A glutamate in a loop of this universal stress protein from Nitrososphaera sp. meets three residues of the starting antibody Fv at once: an alanine, a histidine and an arginine. Every structure and outcome here is a model's prediction, and none has been checked at the bench.

Target sequence: MFSRILVGVDGSECARRAFDAAAELARASNASLVVLCVVQPPMLVGQRKETAARFVRILEREAKMILADYAHEADRKDVKAETRLAKGHPAKVILETAHAEEADLVVVGSRGRGGVKGMLLGSVSSAVVQNSKVPVLVVK

Starting Fv: VH: QVQLQQSAAELARPGASVKMSCKASGYTFTNYAIHWIKQRPGQGLEWIGYINARYDIIEYNQKFRDKTTLTADKSSSTAYMQLSSLTSEDSAVYYCARRAPFGNVLKYWGQGTLVTVSA VL: QAVVTQESALTTSPGETVTLTCRSSTGAITDDDQVNWVQEKPDHLFTGLIGGTSNRIPGVPARFSGSLIGDKAALTITGAQTEDEAIYFCALLYGILRVFGGGTKLTVL

Structure prediction before any mutation:
């Protein structure tokens, strides 16, 4: 039985389905749910520091809106959820957050926003599966 | 009712090793990591690391990685911490702790094990 | 290495409101951070009070609240009682690393 479940989200439909599965498992297990959105700062070669900072702030605002939507949905499902926003490489941040939060299950969508049709797993979900020390649920 | 019962105080010589225990009760031991914290007299708290017995996950504060060894015995619901190559800087009270059911605050603490290192 | 700073000591009286603060050397504490508060009563009696900056643990009296004030985290005791005399530690997470403040000794006279 799980006690603390981490789900990675981005705004994709796969992430929505991953959230729904994680929330159902959290409810069934009486577990807490952590909803993580990772902002990956773009590599902006040749850009001034002020311009790069503006892009990061835009991405952070979008991530907060995504997390607010999921927090609202968790409330509707009567699931105790916490939200987290972090910056960095998505797979690395997901794995590090799982350890910091003591998650005993990690849930990810099979693909993210930029997923290639026909691939079984995107780069993020593949890296999480390969490197996680706890069970991973991949939701298609 | 969650309880963490720690082993008795230790008196040791410099260069020796000590191993202390933290017996958990009132919950399923493998559902939660056991954290270890050091408190020296007149100083604050230092987080040492944690062990998750279900998945054999051990995380250390880098400062303590060469000083401490964390282990656990699932059958007895007991976590252990061994301190090696003792010096006077290791004289402290050592606590085990477990997080709250929701969030990551350390809600439940053992009573502490006093380690005194003297010549 | 990150340093977490707290007042070393504060004195209050029964019925008064007192606020303990917690500051990070790495920058402002924001709503993206996780601040925990722990109480040490005499004879090494520790318990967690607040997680996630403001979430009171069940069983903790309602007079304890956590918040952000400016660039610091704060623990506020509204209507302090004599049994609140204790040492209060905040903690921040930097990745997996938990960093405790030095603790604030609260005296209630």
């Amino acid at each position: 039985m799980f006690s603390r479940i981490l789900v990675g989200v981005d705004g994709s439909e796969c992430a929505r389905r991953a959230f729904d599965a994680a929330a159902e498992l959290a409810r069934a297990s009486n577990a807490s749910l952590v909803v993580l959105c990772v902002v990956q700062p773009p590599m902006l070669v040749g850009q001034r520091k002020e311009t790069a900072a503006r892009f990061v702030r835009i991405l952070e605002r979008e991530a907060k809106m995504i997390l607010a939507d999921y927090a609202h949905e968790a409330d509707r499902k009567d699931v105790k959820a916490e939200t987290r926003l972090a910056k960095g490489h998505p797979a690395k941040v997901i794995l590090e957050t799982a350890h910091a939060e003591e998650a005993d299950l990690v849930v990810v969508g099979s693909r993210g926003r930029g997923g290639v049709k026909g691939m079984l797993l995107g780069s993020v979900s593949s890296a999480v599966v390969q490197n996680s020390k706890v069970p991973v649920l991949v939701v298609k | 009712q969650v309880q963490l019962q720690q082993s008795a105080a230790e008196l040791a010589r410099p260069g020796a090793s000590v191993k202390m225990s933290c017996k958990a009760s009132g919950y399923t031991f493998t559902n939660y990591a056991i954290h270890w914290i050091k408190q020296r007299p007149g100083q604050g708290l230092e987080w040492i690391g944690y062990i998750n017995a279900r998945y054999d996950i051990i995380e250390y504060n880098q400062k303590f990685r060469d000083k401490t060894t964390l282990t656990a015995d699932k059958s007895s619901s007991t976590a252990y911490m061994q301190l090696s190559s003792l010096t006077s800087e290791d004289s402290a009270v050592y606590y085990c702790a477990r997080r709250a059911p929701f969030g990551n605050v350390l809600k439940y603490w053992g009573q502490g094990t006093l380690v005194t290192v003297s010549a | 290495q990150a340093v977490v700073t707290q007042e070393s000591a504060l004195t209050t009286s029964p019925g008064e409101t007192v606020t303990l603060t917690c500051r990070s050397s790495t920058g402002a504490i924001t709503d993206d951070d996780q601040v925990n508060w722990v109480q040490e009563k005499p004879d090494h009696l520790f318990t967690g009070l607040i997680g996630g900056t403001s979430n009171r643990i069940p069983g903790v009296p309602a007079r304890f609240s956590g918040s952000l004030i400016g660039d610091k985290a704060a623990l506020t005791i509204t209507g302090a009682q004599t049994e609140d005399e204790a040492i209060y530690f905040c903690a921040l997470l930097y990745g997996i690393l938990r960093v405790f403040g030095g603790g604030t000794k609260l005296t209630v006279l």

That glutamate is E102. Binder residues carry HC or LC, for heavy or light chain, and unprefixed residues belong to the target. Numbering is sequential along each chain. Each mutant is built on the incumbent, the best design so far.

Q: HC Y32 grazes S3, HC F102 packs on S32 and K80, and LC I96 rests on H99 and A100. Is predicted binding worse after HC Y32->D + HC F102->Y + LC I96->V?

A: Yes, far worse, so the starting design remains the incumbent. The mutant has no reliable pose to inspect. The aspartate is the most drastic substitution, trading a ring for a charge, but blame cannot be assigned among the three.

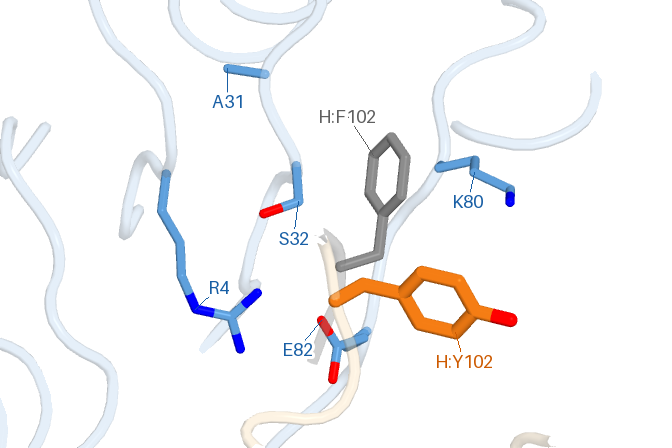
HC F102->Y is overlaid on the incumbent's pose near S32, K80 and E82, with the old side chain gray, the new one orange and target residues blue. Dashes in these pictures mark polar contacts in a single prediction; some don't hold up in repeat predictions, and the text doesn't count them.

Q: HC R54 forms a salt bridge with D104 and hydrogen-bonds to the M1 backbone. HC R99 pairs with E102, hydrogen-bonds to S3 and lies against the like-charged R4. LC D32 brushes K64 and L85. Would ordering HC R54->E + HC R99->E + LC D32->R be expected to give a better binder?

A: No, a much worse one is predicted, with no dependable pose. Both HC mutations put an acid where an arginine faced a target acid, probably turning attraction into repulsion.

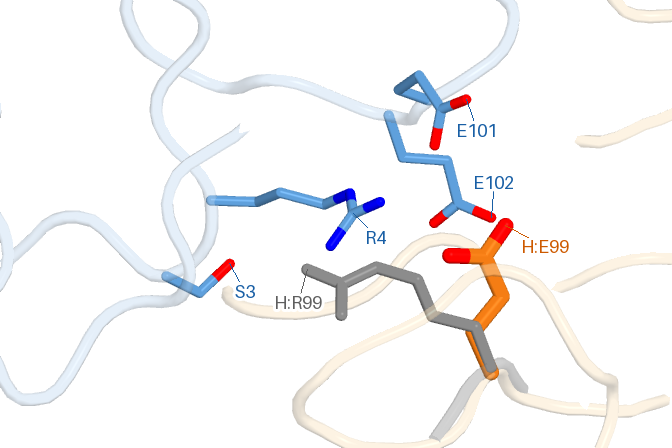
HC R99->E is overlaid on the incumbent's pose beside S3, R4 and E102.

Q: HC R99 reaches S3, R4 and E102, while LC D31 only skims K64. What verdict would you give HC R99->E + LC D31->N?

A: Strongly unfavourable; predicted binding drops and the model cannot place the antibody with confidence. An acid at HC 99 might seem a good partner for R4, but it would also face E102. That conflict is a likelier cause than the mild LC mutation.

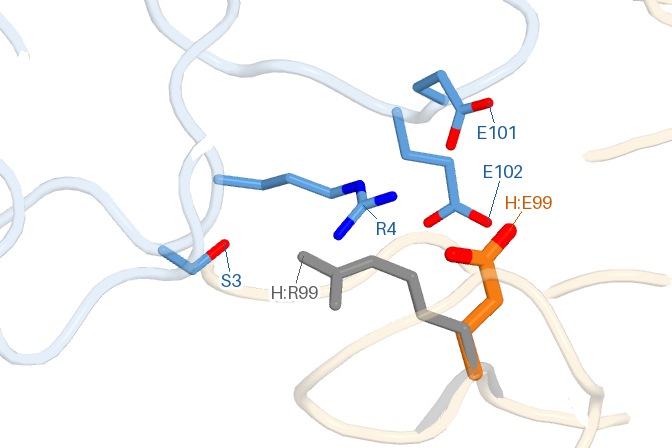
HC R99->E appears on the incumbent's pose with R4, E101 and E102.

Q: HC Y50 hydrogen-bonds to the backbone of target H99, and HC R99 holds E102. With HC Y50->P + HC R99->Y, is modelled binding tightened or loosened?

A: Greatly loosened, by the look of it, and no clear pose emerges. Proline cannot supply the hydroxyl's bond and may distort the backbone, while tyrosine cannot form a salt bridge. Either loss could matter.

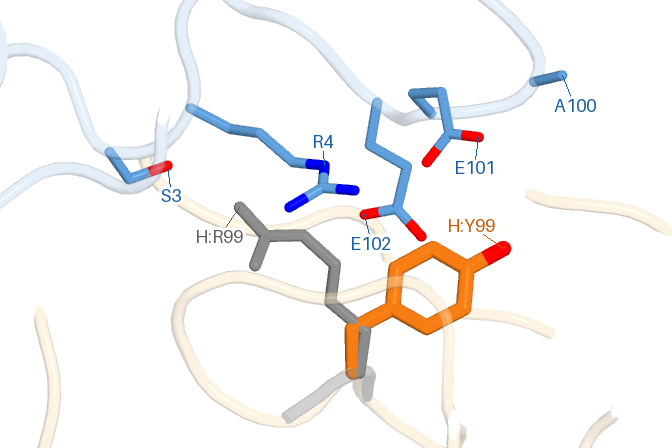
HC R99->Y is laid onto the incumbent's pose near S3, R4 and E102.

Q: HC I57 packs on K133, and HC R99 links S3 and E102. True or false: HC I57->V + HC R99->N strengthens predicted binding.

A: False; it gets much weaker, and the pose is uncertain. Valine removes just one carbon, so suspicion falls on the asparagine, which is polar but lacks arginine's reach and charge.

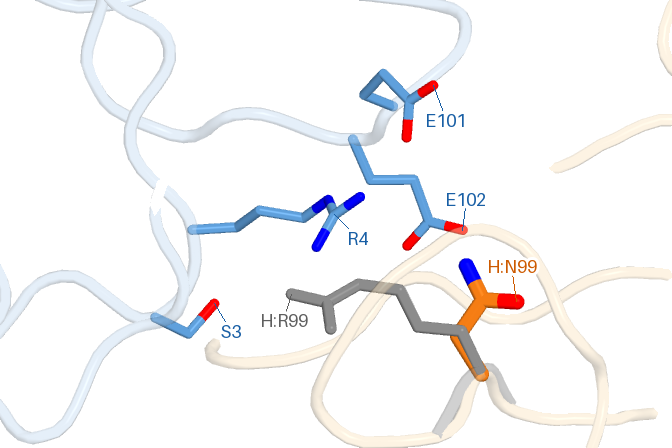
HC R99->N is shown on the incumbent's pose among S3, R4 and E102.

Q: LC D31 lightly touches K64, and LC Q34 both hydrogen-bonds to R84 and packs against it. Is the computed binding worse after LC D31->L + LC Q34->Y?

A: Yes, far worse, and the antibody shifts position. LC L31 now packs on G112, L120, L121 and G122, with a backbone hydrogen bond to R111. LC Y34 hydrogen-bonds to D10 and packs on D10 and R111. Meanwhile HC A33 loses its packing on E102, and HC N104 its bond to E101. The greasier side chains seem to favor another patch, whose contacts do not repay the move.

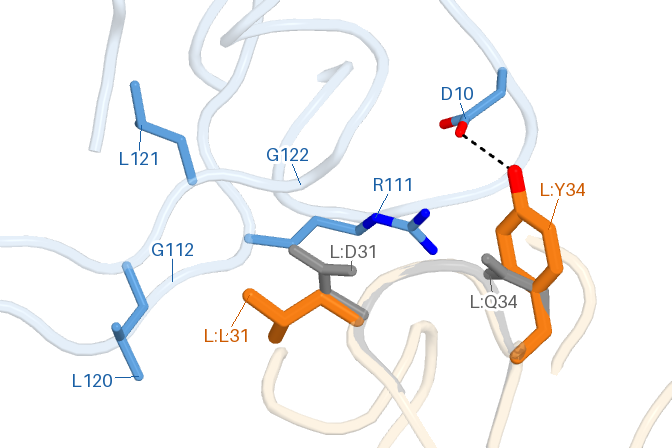
LC D31->L + LC Q34->Y is shown near D10, R111, L120 and L121, with the old binder laid onto the new pose.

Q: HC R99 pairs with E102, and LC Q34 bonds to R84. Should ordering HC R99->Y + LC Q34->D yield a better binder?

A: No, the prediction is a far worse one, without a trustworthy pose. Aspartate could in principle attract R84, but any such benefit fails to rescue a mutant that has given up the E102 salt bridge.

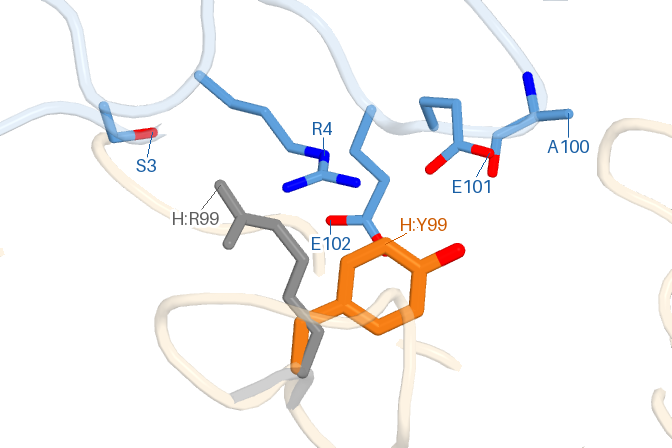
HC R99->Y is superimposed on the incumbent's pose by R4, E101 and E102.

Q: HC R54 engages M1 and D104, the backbone of HC G103 bonds to E82, and LC Q34 meets R84. What is your verdict on HC R54->E + HC G103->D + LC Q34->Y?

A: Very unfavourable; modelled binding goes down and no pose is convincing. The new acids would face D104 and E82, so repulsion is plausible, although the tyrosine may contribute too.

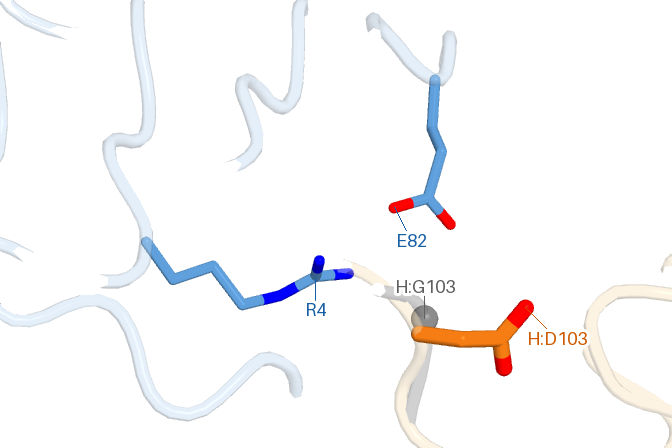
HC G103->D is overlaid on the incumbent's pose near R4 and E82.

Q: HC Y55 packs on D104, V134 and P135 and bonds to the D104 backbone. HC R99 pairs with E102, and LC I96 covers H99 and A100. Does HC Y55->W + HC R99->Y + LC I96->V tighten or loosen predicted binding?

A: It appears to loosen it greatly, leaving the pose unresolved. Tryptophan may be too bulky here, but the arginine's removal, shared with earlier weak mutants, could be explanation enough.

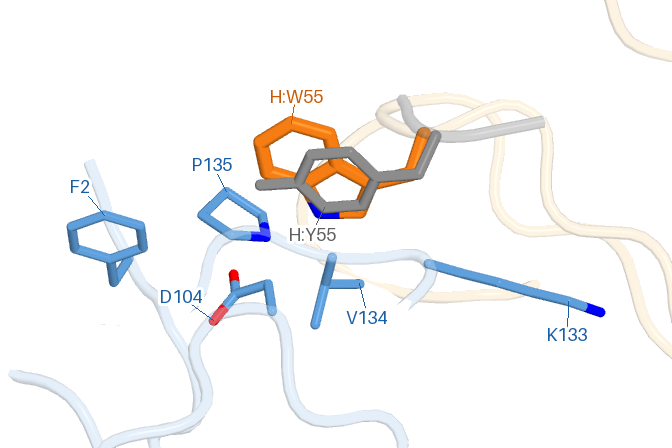
HC Y55->W is shown with D104, V134 and P135.

Q: HC Y50 bonds to the H99 backbone, and HC R99 to S3 and E102. True or false: HC Y50->F + HC R99->I improves modelled binding.

A: False; it weakens sharply, though a pose survives. HC F50 only grazes H99, and HC I99 packs on E102 without a salt bridge. HC P101 gains a backbone bond to S32, but HC Y55 lets go of D104 and HC E59 loses its bond to H99. Nonpolar contact apparently cannot replace the polar links.

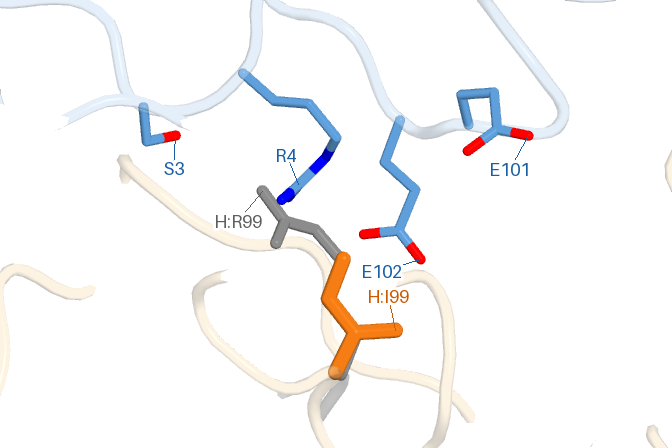
HC R99->I is shown beside S3, R4 and E102.

Q: HC I57 leans on K133, and HC R99 sits against R4 and E102. Is predicted binding worse after HC I57->E + HC R99->D?

A: Yes, much worse, with no credible pose. Glutamate might complement K133, but aspartate brings a negative charge toward E102, probably repeating the conflict of HC R99->E.

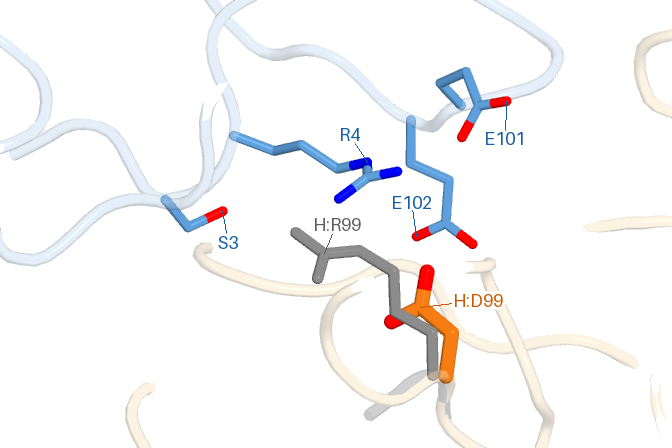
HC R99->D is placed on the incumbent's pose near S3, R4 and E102.

Q: HC P101 just brushes S32, and HC F102 packs on S32 and K80. Would you expect a better binder from ordering HC P101->K + HC F102->Y?

A: Yes, a better binder is predicted, and it becomes the incumbent with both mutations. HC K101 hydrogen-bonds to N30 and, through its backbone, to S32. HC Y102 keeps the ring's packing and extends it to E82, while HC N31 gains packing on S3. Lysine offers hydrogen-bond donors that proline lacks, which may help, but the two mutations share the credit.

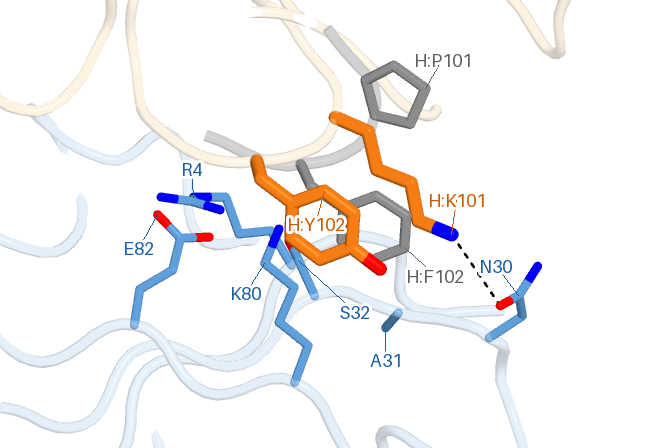
HC P101->K + HC F102->Y is shown with N30, S32, K80 and E82.

Q: HC H35 bonds to and packs on E102, HC Y55 covers D104, V134 and P135, and HC Y102 lies on S32, K80 and E82. How would you judge HC H35->D + HC Y55->K + HC Y102->E?

A: Highly unfavourable; computed binding falls, no firm pose is found, and the incumbent stands. Three rings give way to charges, likely sacrificing packing while setting acids against E102 and E82.

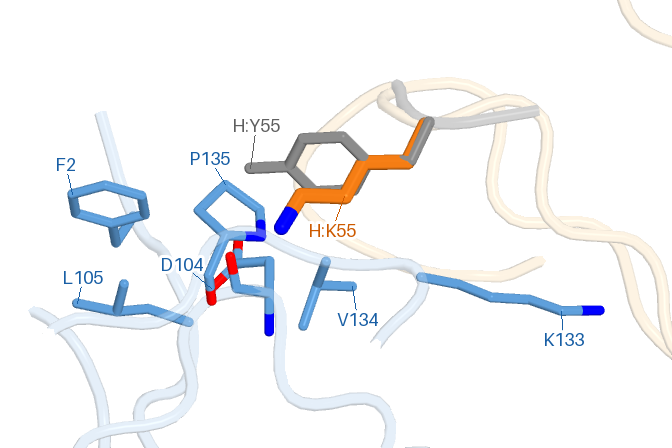
HC Y55->K is overlaid on the incumbent's pose by D104, V134 and P135.

Q: HC G103 makes a backbone bond to E82, LC L93 has no stable target contact, and LC I96 now packs on H99 alone. With HC G103->Y + LC L93->Q + LC I96->V, is predicted binding tightened or loosened?

A: Tightened, by the look of it, so all three mutations enter the incumbent. HC Y103 packs on E82 in place of the backbone bond, LC Q93 hydrogen-bonds to the A100 backbone, and LC V96 packs on H99 and A100. HC I57 also reaches H99, while HC N31 loses its S3 packing and HC Y55 its D104 backbone bond. The added ring and amide plausibly outweigh these losses, though neither is isolated.

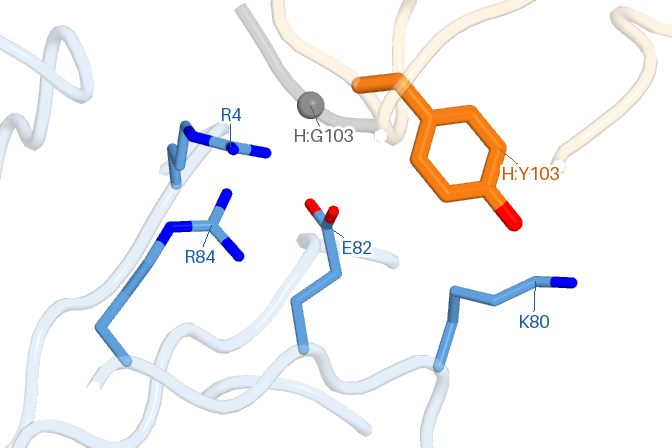
HC G103->Y is shown near K80, E82 and R84.

The best design overall carries HC P101->K + HC F102->Y + HC G103->Y + LC L93->Q + LC I96->V. It is predicted to bind far better than the start, with a confidently modelled interface.

Final Fv: VH: QVQLQQSAAELARPGASVKMSCKASGYTFTNYAIHWIKQRPGQGLEWIGYINARYDIIEYNQKFRDKTTLTADKSSSTAYMQLSSLTSEDSAVYYCARRAKYYNVLKYWGQGTLVTVSA VL: QAVVTQESALTTSPGETVTLTCRSSTGAITDDDQVNWVQEKPDHLFTGLIGGTSNRIPGVPARFSGSLIGDKAALTITGAQTEDEAIYFCALQYGVLRVFGGGTKLTVL

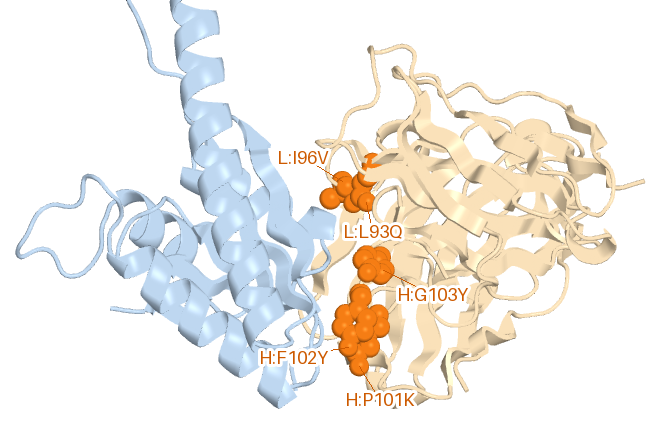
The whole final complex has the target in pale blue, the binder in pale orange and the mutated side chains as orange spheres.

For this target, the predictions favor surrounding E102 with HC A33, HC H35 and HC R99. Every mutant lacking that arginine fares far worse, despite its closeness to R4, although each also carries another mutation. Nearby, the best design keeps hydrogen bonds from HC Y50 and HC E59 to H99, HC R54 to M1, HC N104 to E101 and LC Q34 to R84, along with HC Y55's ring on V134 and P135.

The predicted gains come with a lysine at HC 101 reaching N30, tyrosines at HC 102 and 103 covering S32, K80 and E82, a glutamine at LC 93 bonding to A100, and a compact valine at LC 96. The predictions argue against acids facing E102, D104 or E82, against trading polar links for nonpolar bulk, and against replacing packed rings with charges.